# Designing a nanobody against a Hymenobacter CBM-cenC domain-containing protein

The target was a CBM-cenC domain-containing protein from Hymenobacter.

Target sequence: MHLNKLTGLWAALGLLALSACTSAPENAAPDARYFTTNDFESVVGWETEGLSITDEHAHSGRLAVRVNKDREYGHTYDRALSQLSPRAIPAIEAEGWVYLAGPGSTGALVVQVVQGSGADFKVLYSQQLNLTDRVKDYGSWQQVQWKAPLTANLPADAHLRFFLWRNNATEPLYLDDIRLRIAE

Starting nanobody, numbered sequentially along the chain: QVQLQESGGGLVQAGGSLRLSCTYSGQGFQFYSMGWFRQAPGKERETVATISSGGGSTQYADAVKGRFTISRDNAKDTVYLEMNSLKPEDTAVYYCASRYVFPGYRSNPNWGQGTQVTVSS

Predicted structure:
């Protein structure tokens, strides 16, 4: 009985299994600290209005969000506050990559809380990061981190929104590899 | 509750000037399109001027082009109408309105209470 063949096949299967486990894409699983991450690779075809997804520049993969004179708002995260936490949320932290084409790329990252629809619609909270205040290296991807402290007593059924906003930019700007978390 | 409050109306001689103001009381003023509208006695309400969210685009009725200027100050949550070379036909109640327009999300217009402008000959 050839133990080396059985042991070799078991070791080869073990090595293949270990190699397959160690070679699996390490970034396939979401980071548990962040309640959402978006590399914009899987959202193509979901928008019913004009596209903010582009292949002109990407930090990772092939695709990113762009705003310019023809697209005022990027692809938007939207979720009820109660779907994010059973408790009041002290702050939202965003971390992501931005590409500003030039000093005219005066857009912003925006965190909003909104409630209602139609006649009952209202904005309960709005904060923004003006990106040219943070980023001075144009024509390259730059990492930003931003914490937006929320106000107290926001209704649990209100919706958190996060998006890239043109904000009168005369040059385009891009967002990729965004992730959001609850912060203190 | 979003509230719009107009001010700056009054009586003025033809050829004169007025500045109307409309103050928004709420959050996120910069994300609303704003407009000035007017209604003369016996007439329907008509558009005077509009300004996009962020202020990058303006539109004017033909009757006021070159005489009226819409502007906004997002730090003061205020939209303005500078009215120059006023004519008796500009006599109306002037209304401010706001509308939140966002992909996948739209509000109905919100209206102020109006301010009277009277231009005498």
């Amino acid at each position: 009985m050839h133990l080396n063949k059985l042991t070799g096949l078991w070791a080869a299967l073990g090595l293949l299994a270990l190699s397959a486990c160690t070679s699996a894409p390490e970034n396939a699983a979401p980071d548990a600290r962040y309640f959402t991450t978006n590399d914009f690779e899987s959202v193509v075809g979901w928008e019913t209005e004009g596209l903010s997804i582009t292949d002109e520049h990407a930090h990772s993969g092939r695709l990113a969000v762009r705003v310019n004179k023809d697209r005022e708002y990027g692809h938007t995260y939207d979720r009820a506050l109660s779907q994010l936490s059973p408790r009041a949320i002290p702050a939202i932290e965003a971390e992501g990559w931005v590409y500003l084409a030039g000093p005219g790329s005066t857009g912003a990252l925006v965190v909003q809380v909104v409630q209602g629809s139609g006649a009952d619609f209202k904005v309960l909270y709005s904060q923004q990061l003006n990106l040219t205040d943070r980023v001075k290296d144009y024509g390259s991807w730059q990492q930003v981190q931003w914490k937006a402290p929320l106000t107290a007593n926001l209704p649990a059924d209100a919706h958190l929104r996060f998006f890239l906003w043109r904000n009168n930019a005369t040059e385009p700007l891009y967002l990729d590899d965004i992730r959001l978390r609850i912060a203190e | 509750q979003v509230q719009l409050q107009e001010s700056g109306g009054g009586l003025v001689q033809a050829g004169g000037s007025l500045r109307l103001s409309c103050t928004y009381s709420g959050q996120g003023f910069q994300f609303y399109s704003m407009g000035w509208f007017r209604q003369a006695p016996g007439k329907e309400r008509e558009t005077v001027a509009t300004i996009s969210s962020g202020g990058g685009s303006t539109q004017y009725a033909d009757a006021v082009k070159g005489r009226f200027t819409i502007s906004r100050d997002n730090a003061k949550d205020t939209v303005y109408l500078e009215m120059n070379s006023l004519k008796p036909e500009d006599t109306a109640v002037y209304y401010c309105a706001s509308r939140y327009v966002f992909p996948g999300y739209r509000s109905n217009p919100n209206w102020g209470q109006g301010t009277q402008v009277t231009v005498s000959s």

All structures and binding outcomes here were computed predictions, not experimental measurements.

## Trial 1: G56L and V101L

The binder's G56, in CDR2, only grazed target N168, and its V101, in CDR3, only grazed target Y73. The predicted verdict on changing both to leucine was an improved binder, which became the working design.

L56 lay against target K69 and R166, while L101 made no lasting contact. Binder S53 and P103 gained hydrogen bonds to target E72 and R161, respectively, although binder G54 lost its bond to target N168. Leucine may have suited the hydrocarbon stems of lysine and arginine, but neither mutation was tested alone.

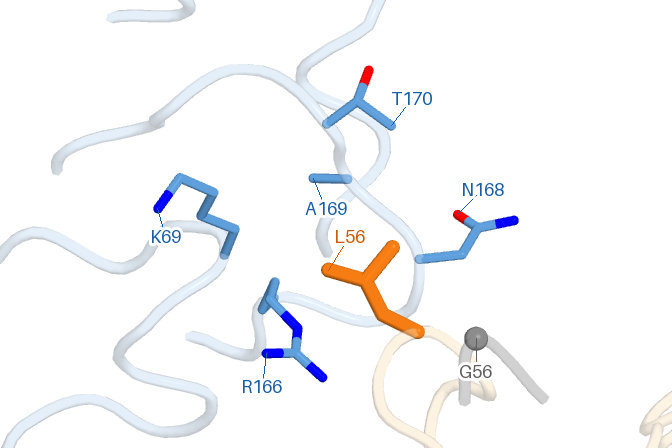
G56L is shown with the old residue in gray, the new in orange, and target residues including K69, R166 and N168 in blue. Each close-up shows one of several predicted models, with close polar atoms joined by dashes; the text follows the consensus of the predictions, so the two can differ.

## Trial 2: F102Y

In CDR3, F102 rested on target Y73 and F163. With F102Y, the binder was predicted to rank below the working design.

Y102 kept target Y73 but traded F163 for R161, and binder P103 and Y105 lost contacts with that arginine. The added hydroxyl may have suited this aromatic patch poorly.

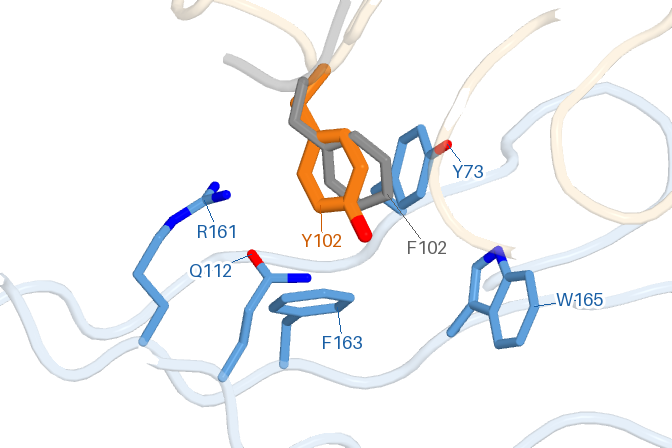
F102Y is shown with target Y73, R161 and F163.

## Trial 3: R106L

R106, in CDR3, only brushed target G118. The R106L variant, set against the working design, was a weaker binder in the prediction.

Leucine brushed the same residue, and binder F102 gained contacts with target T76 and R161, so the contacts did not explain the decline.

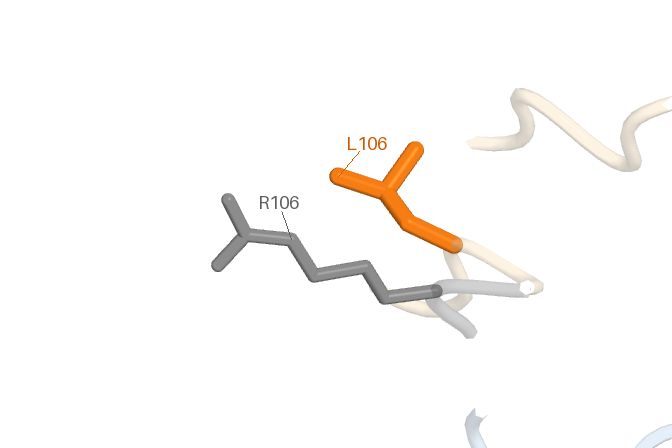
R106L is shown with no target residue near enough to draw.

## Trial 4: S53H

The CDR2 residue S53 formed hydrogen bonds with target E72 and Y73. S53H was predicted to make the nanobody bind far worse.

The variant could not be placed reliably on the target. A histidine ring may have been too bulky for a site that accommodated a small hydroxyl.

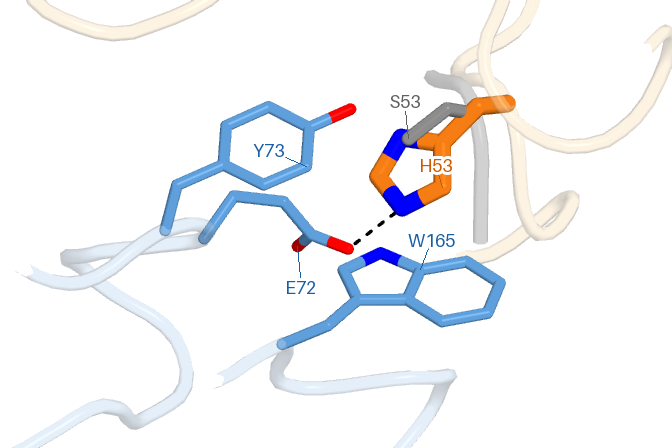
S53H is shown with target E72, Y73 and W165.

## Trial 5: F102L

Leucine replaced the CDR3 phenylalanine that lay against target Y73 and F163. The computed verdict was an impaired binder.

L102 touched the same residues, so the contacts gave no explanation, though a poorer fit of shape was possible.

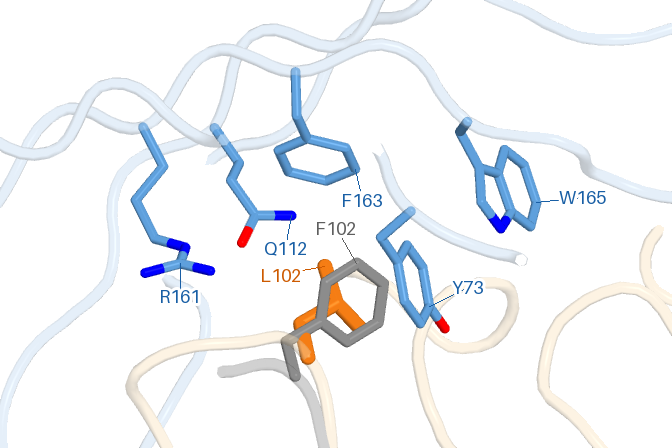
F102L is shown with target Y73, F163 and W165.

## Trial 6: R106S and N108F

In CDR3, R106 grazed target G118, while N108 sat against target G118 and A119 and shared a backbone hydrogen bond with G118. With R106S and N108F, the binder was expected to rank below the working design.

Neither new residue held a steady contact, and binder F31, Y32 and P103 lost interactions with target S126, V123 and R161, respectively. Removing the arginine may have contributed, as in trial 3, but the mutations were not separated here.

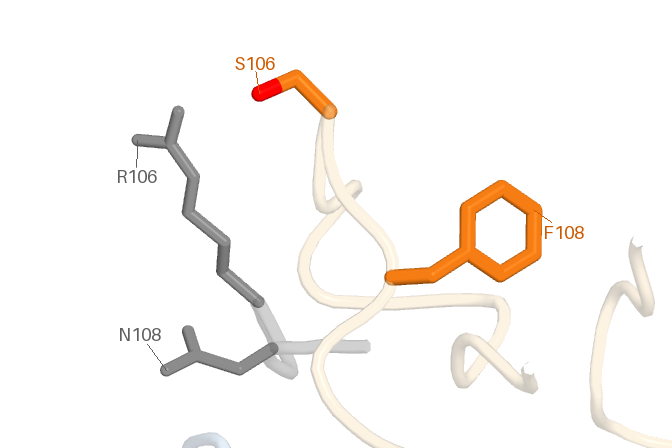
N108F and R106S are shown with the old binder overlaid on the new pose and no target residue in range.

## Trial 7: S52G, S53G, G54E and L56M

In CDR2, S52 hydrogen-bonded to target R166, S53 to target E72 and Y73, and the G54 backbone to target E72. Binder L56 lay on target K69 and R166. Set against the working design, the combined variant was a weaker predicted binder.

The glycines made no lasting contacts, and M56 only grazed target N168. E54 formed a salt bridge with target R166 and hydrogen bonds with target N167 and N168, but sat near the like charge of target E72. Repulsion and the lost interactions may together have outweighed those gains.

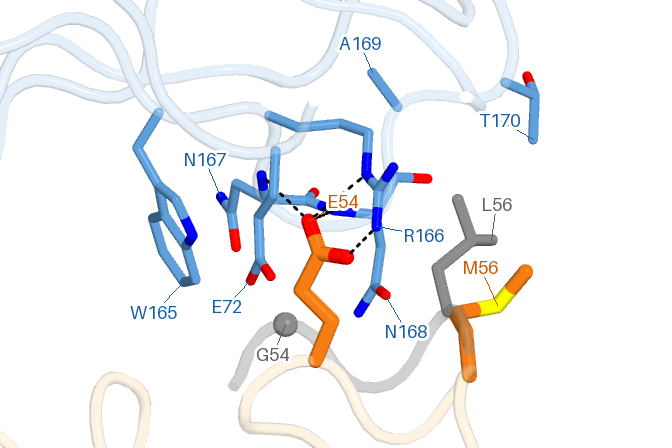
G54E and L56M are shown with target E72, R166 and N168.

## Trial 8: S33T, S57T, F102I and G104A

S33 in CDR1 and G104 in CDR3 had no steady contacts, S57 in CDR2 brushed target R166, and F102 rested on target Y73 and F163. Together, the mutations were predicted to make the nanobody bind better, and all were carried forward.

I102 kept the aromatic partners and added a backbone hydrogen bond to target R161, while T33, T57 and A104 touched little or nothing. Binder S53 gained a hydrogen bond to target W165, L56 reached target N168, and P103 reached target E49. Beta-branched residues and the removal of a glycine may have steadied the loops, but no single mutation could be credited.

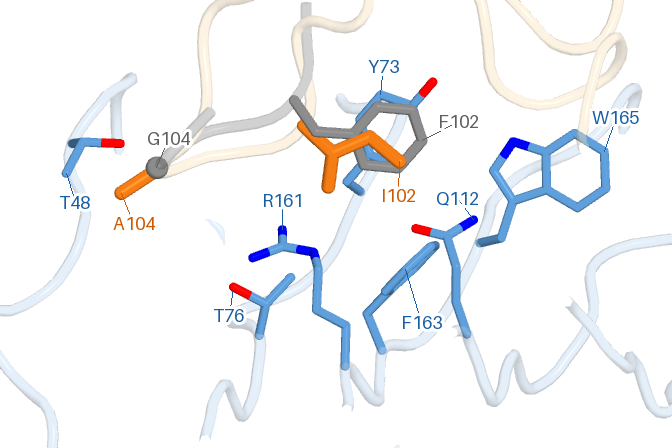
F102I and G104A are shown with target Y73, R161 and F163.

## Trial 9: G28A

G28, in CDR1, lightly touched target V123 and S126. The predicted verdict on G28A was an equivalent binder, so the working design kept glycine.

The new methyl group met target V123, while binder Q27 exchanged its packing against target V123 and L124 for a hydrogen bond to the L124 backbone. These changes may have cancelled out.

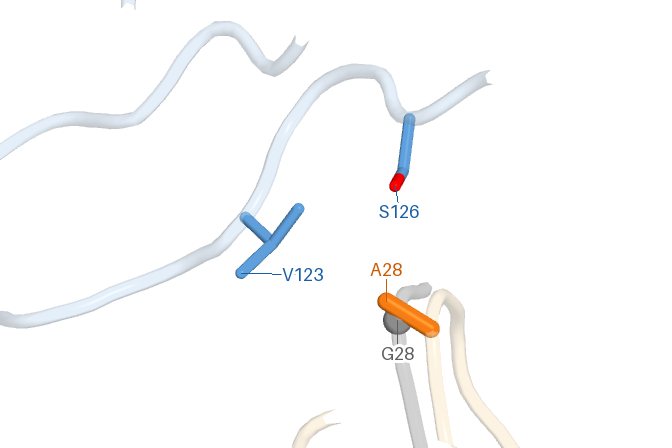
G28A is shown with target V123 and S126.

## Trial 10: R106M

In the working design, R106 of CDR3 now formed a salt bridge with target E49. With R106M, the binder was predicted to rank below that design.

Methionine found no stable partner. Loss of the positive charge was the likely cause, consistent with the earlier leucine and serine variants, although their parent design had not shown this bridge.

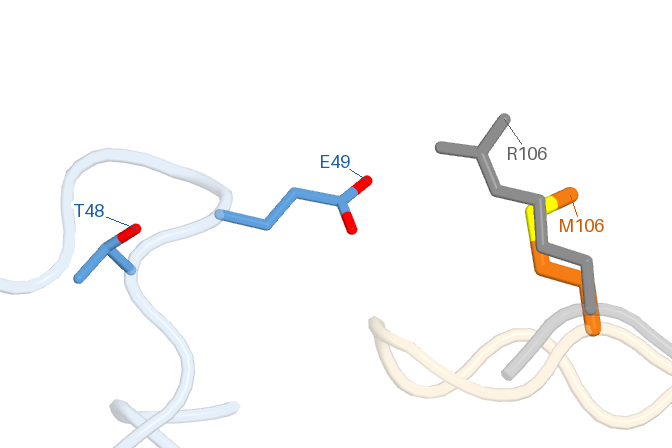
R106M is shown with target T48 and E49.

## Trial 11: Q27W, G28P, T57Q and I102V

In CDR1, Q27 lay against target V123 and L124, and G28 grazed target V123 and S126. Binder T57 brushed target K69 and R166, while I102 engaged target Y73, F163 and R161. Compared with the working design, the variant was modelled as a far weaker binder.

No trustworthy pose emerged. Proline might have distorted CDR1, or valine underfilled the aromatic patch, but the effects could not be separated.

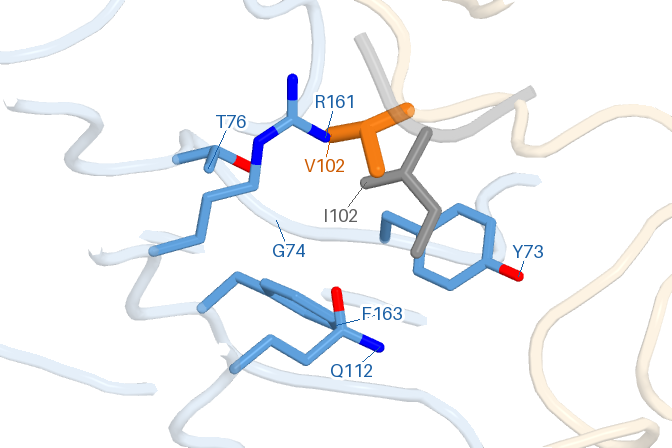
I102V is shown with target Y73, R161 and F163.

## Trial 12: Q27K, F31Q, L56A and T57Q

In CDR1, Q27 touched target V123 and L124, and F31 nestled against target V110, S126, F163 and W165. In CDR2, L56 covered target K69, R166 and N168, and T57 grazed the first two. The mutations were predicted to make the nanobody bind far worse.

The binding geometry was left uncertain. Removing the hydrophobic bulk of F31 and L56 was a plausible cause, though neither change was isolated.

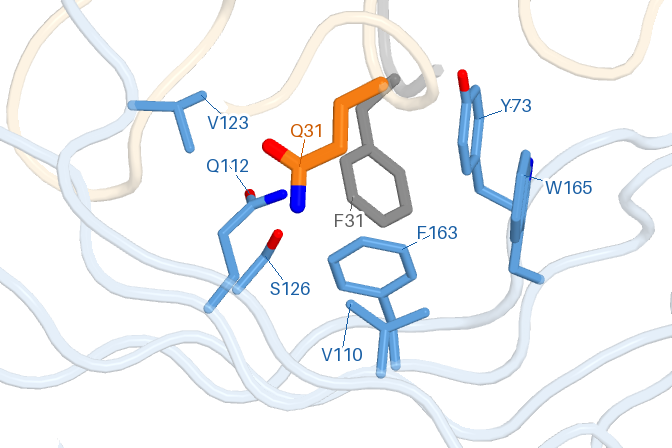
F31Q is overlaid on the earlier design's pose, with target V110, F163 and W165.

## Trial 13: S52R, L56Y, P103T and A104I

In CDR2, S52 hydrogen-bonded to target E72 and R166, and L56 lay on target K69, R166 and N168. In CDR3, P103 touched target E49 and bonded through its backbone to target R161, which A104 grazed. The computed verdict on this variant was a greatly impaired binder.

R52 formed a salt bridge with target E72, Y56 met target K69 and R166, T103 hydrogen-bonded to target R161, and I104 reached target E47. These contacts did not explain so large a decline; crowding or the loss of proline's rigidity may have contributed.

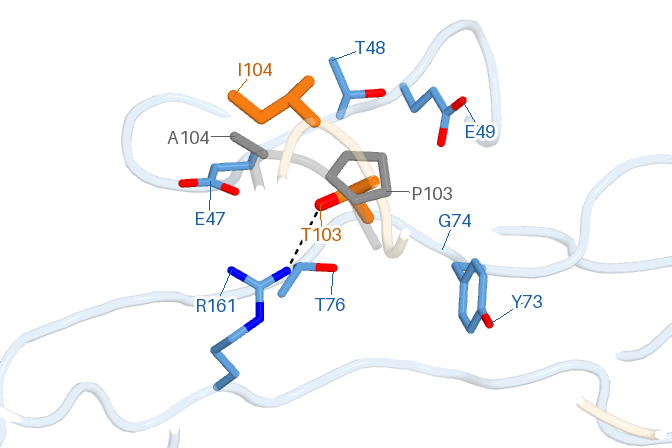
P103T and A104I are shown with target E47, E49 and R161.

## Trial 14: Y32W, L56P, Y105S and N108G

Y32 in CDR1 touched target V123, and L56 in CDR2 covered target K69, R166 and N168. In CDR3, Y105 hydrogen-bonded to target D78 and lay against V114, F121 and R161, while binder N108 held target G118 and A119. With these mutations, the binder was expected to rank far below the working design.

No dependable complex was obtained. Losing the broad contact of the Y105 ring was one possible cause among several.

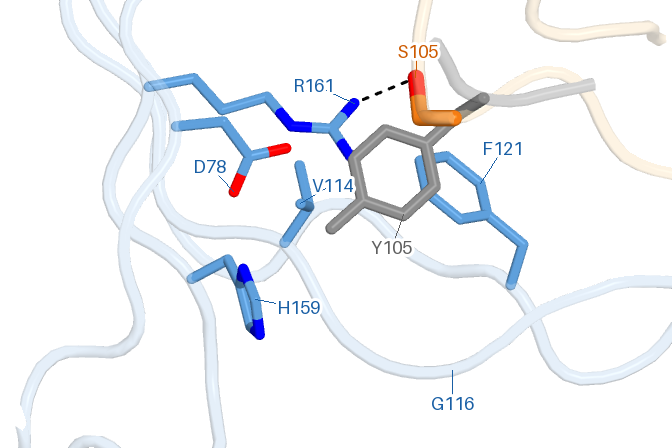
Y105S is shown with target D78, V114, F121 and R161.

## Trial 15: N108F

N108, in CDR3, still sat against target G118 and A119, with a backbone hydrogen bond to G118. Set against the working design, the N108F variant was a stronger predicted binder and replaced it.

F108 itself made no lasting contact. Instead, binder P109 settled onto target G118 and A119, and L101 onto target Y73, suggesting a loop rearrangement that outweighed contacts lost by binder Q27, S53 and Y100. Trial 6 may have differed because it also removed R106, or because it lacked the trial 8 mutations.

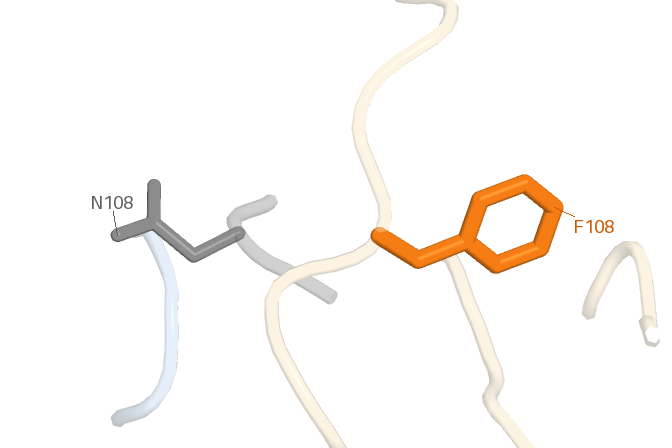
N108F is shown with the old binder overlaid on the new pose and no target residue in range.

## Trial 16: G28A

G28, in CDR1, now had no steady target contact. G28A was predicted to make the nanobody bind better, and it joined the working design.

Alanine again met target V123, but unlike in trial 9, nothing was lost elsewhere. The value of the methyl group apparently depended on its surroundings.

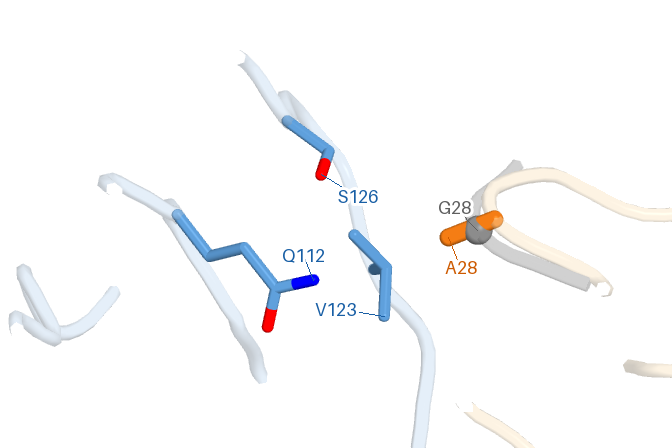
G28A is shown with target Q112, V123 and S126.

## Trial 17: L101V and I102F

L101 and I102, in CDR3, both rested on target Y73 and F163. The predicted verdict on restoring the starting residues was an impaired binder.

V101 touched target E72 instead, and F102 added target T76 and R161 to its partners. Binder S53 and A104 lost backbone hydrogen bonds to target E72 and Y73, respectively. The leucine and isoleucine pair probably fitted the patch better, despite phenylalanine's wider reach.

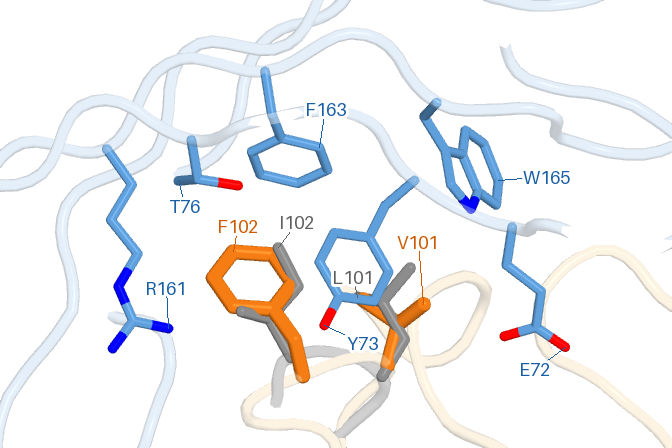
I102F and L101V are shown with target E72, Y73 and F163.

## Trial 18: Y100M

Y100, in CDR3, hydrogen-bonded to target Q112 and lay against Q112, F121 and V123. With Y100M, the binder was predicted to rank far below the working design.

Methionine kept target F121 and V123 but lost Q112, suggesting that hydrophobic contact alone could not replace tyrosine's ring and hydroxyl.

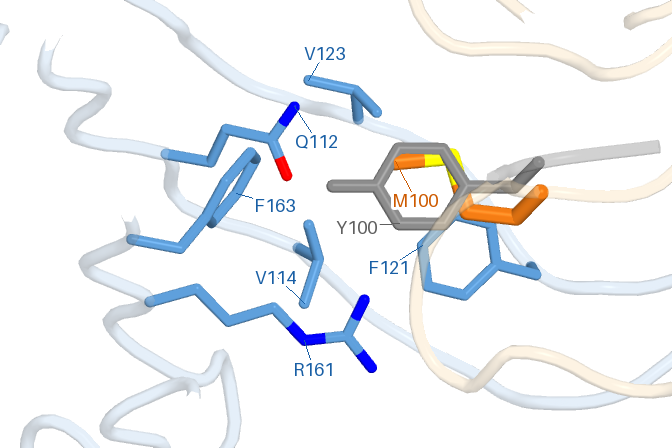
Y100M is shown with target Q112, F121 and V123.

## The final design

The best design was that of trial 16, carrying G28A, S33T, G56L, S57T, V101L, F102I, G104A and N108F. It was predicted to bind far better than the start, with a confidently modelled interface.

Final sequence: QVQLQESGGGLVQAGGSLRLSCTYSGQAFQFYTMGWFRQAPGKERETVATISSGGLTTQYADAVKGRFTISRDNAKDTVYLEMNSLKPEDTAVYYCASRYLIPAYRSFPNWGQGTQVTVSS

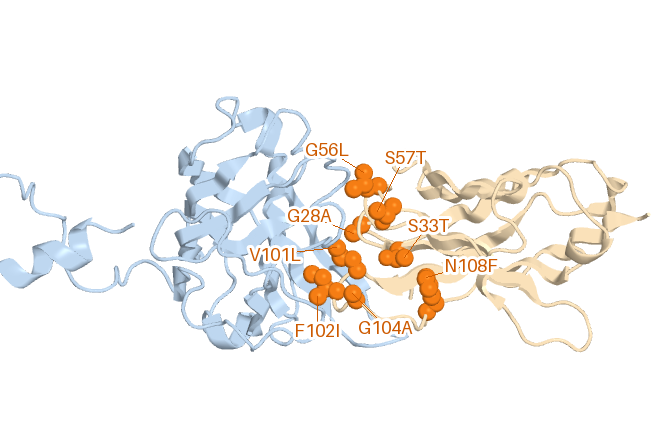
The final complex is shown with the target pale blue, the binder pale orange and the mutated side chains as orange spheres.

## What the target wants from a binder

The predictions favored hydrophobic cover for the target's aromatic patch, with binder F31 on target F163 and W165, and binder L101 and I102 on target Y73 and F163. They strongly preferred tyrosine to methionine at binder position 100, facing target Q112.

In CDR2, they favored small hydroxyl side chains at 52 and 53, bonding to target R166, E72 and W165, and leucine at 56 against target K69 and R166. Arginine was preferred at binder position 106. Alanine at 28 and phenylalanine at 108 helped only in a suitable background. Support for binder F31, S52, L56, P103 and Y105 was less direct, because they changed only in groups.

The predictions argued against bulk at binder position 53, tyrosine or leucine at 102, removing the charge at 106, and giving up the tyrosine at 100.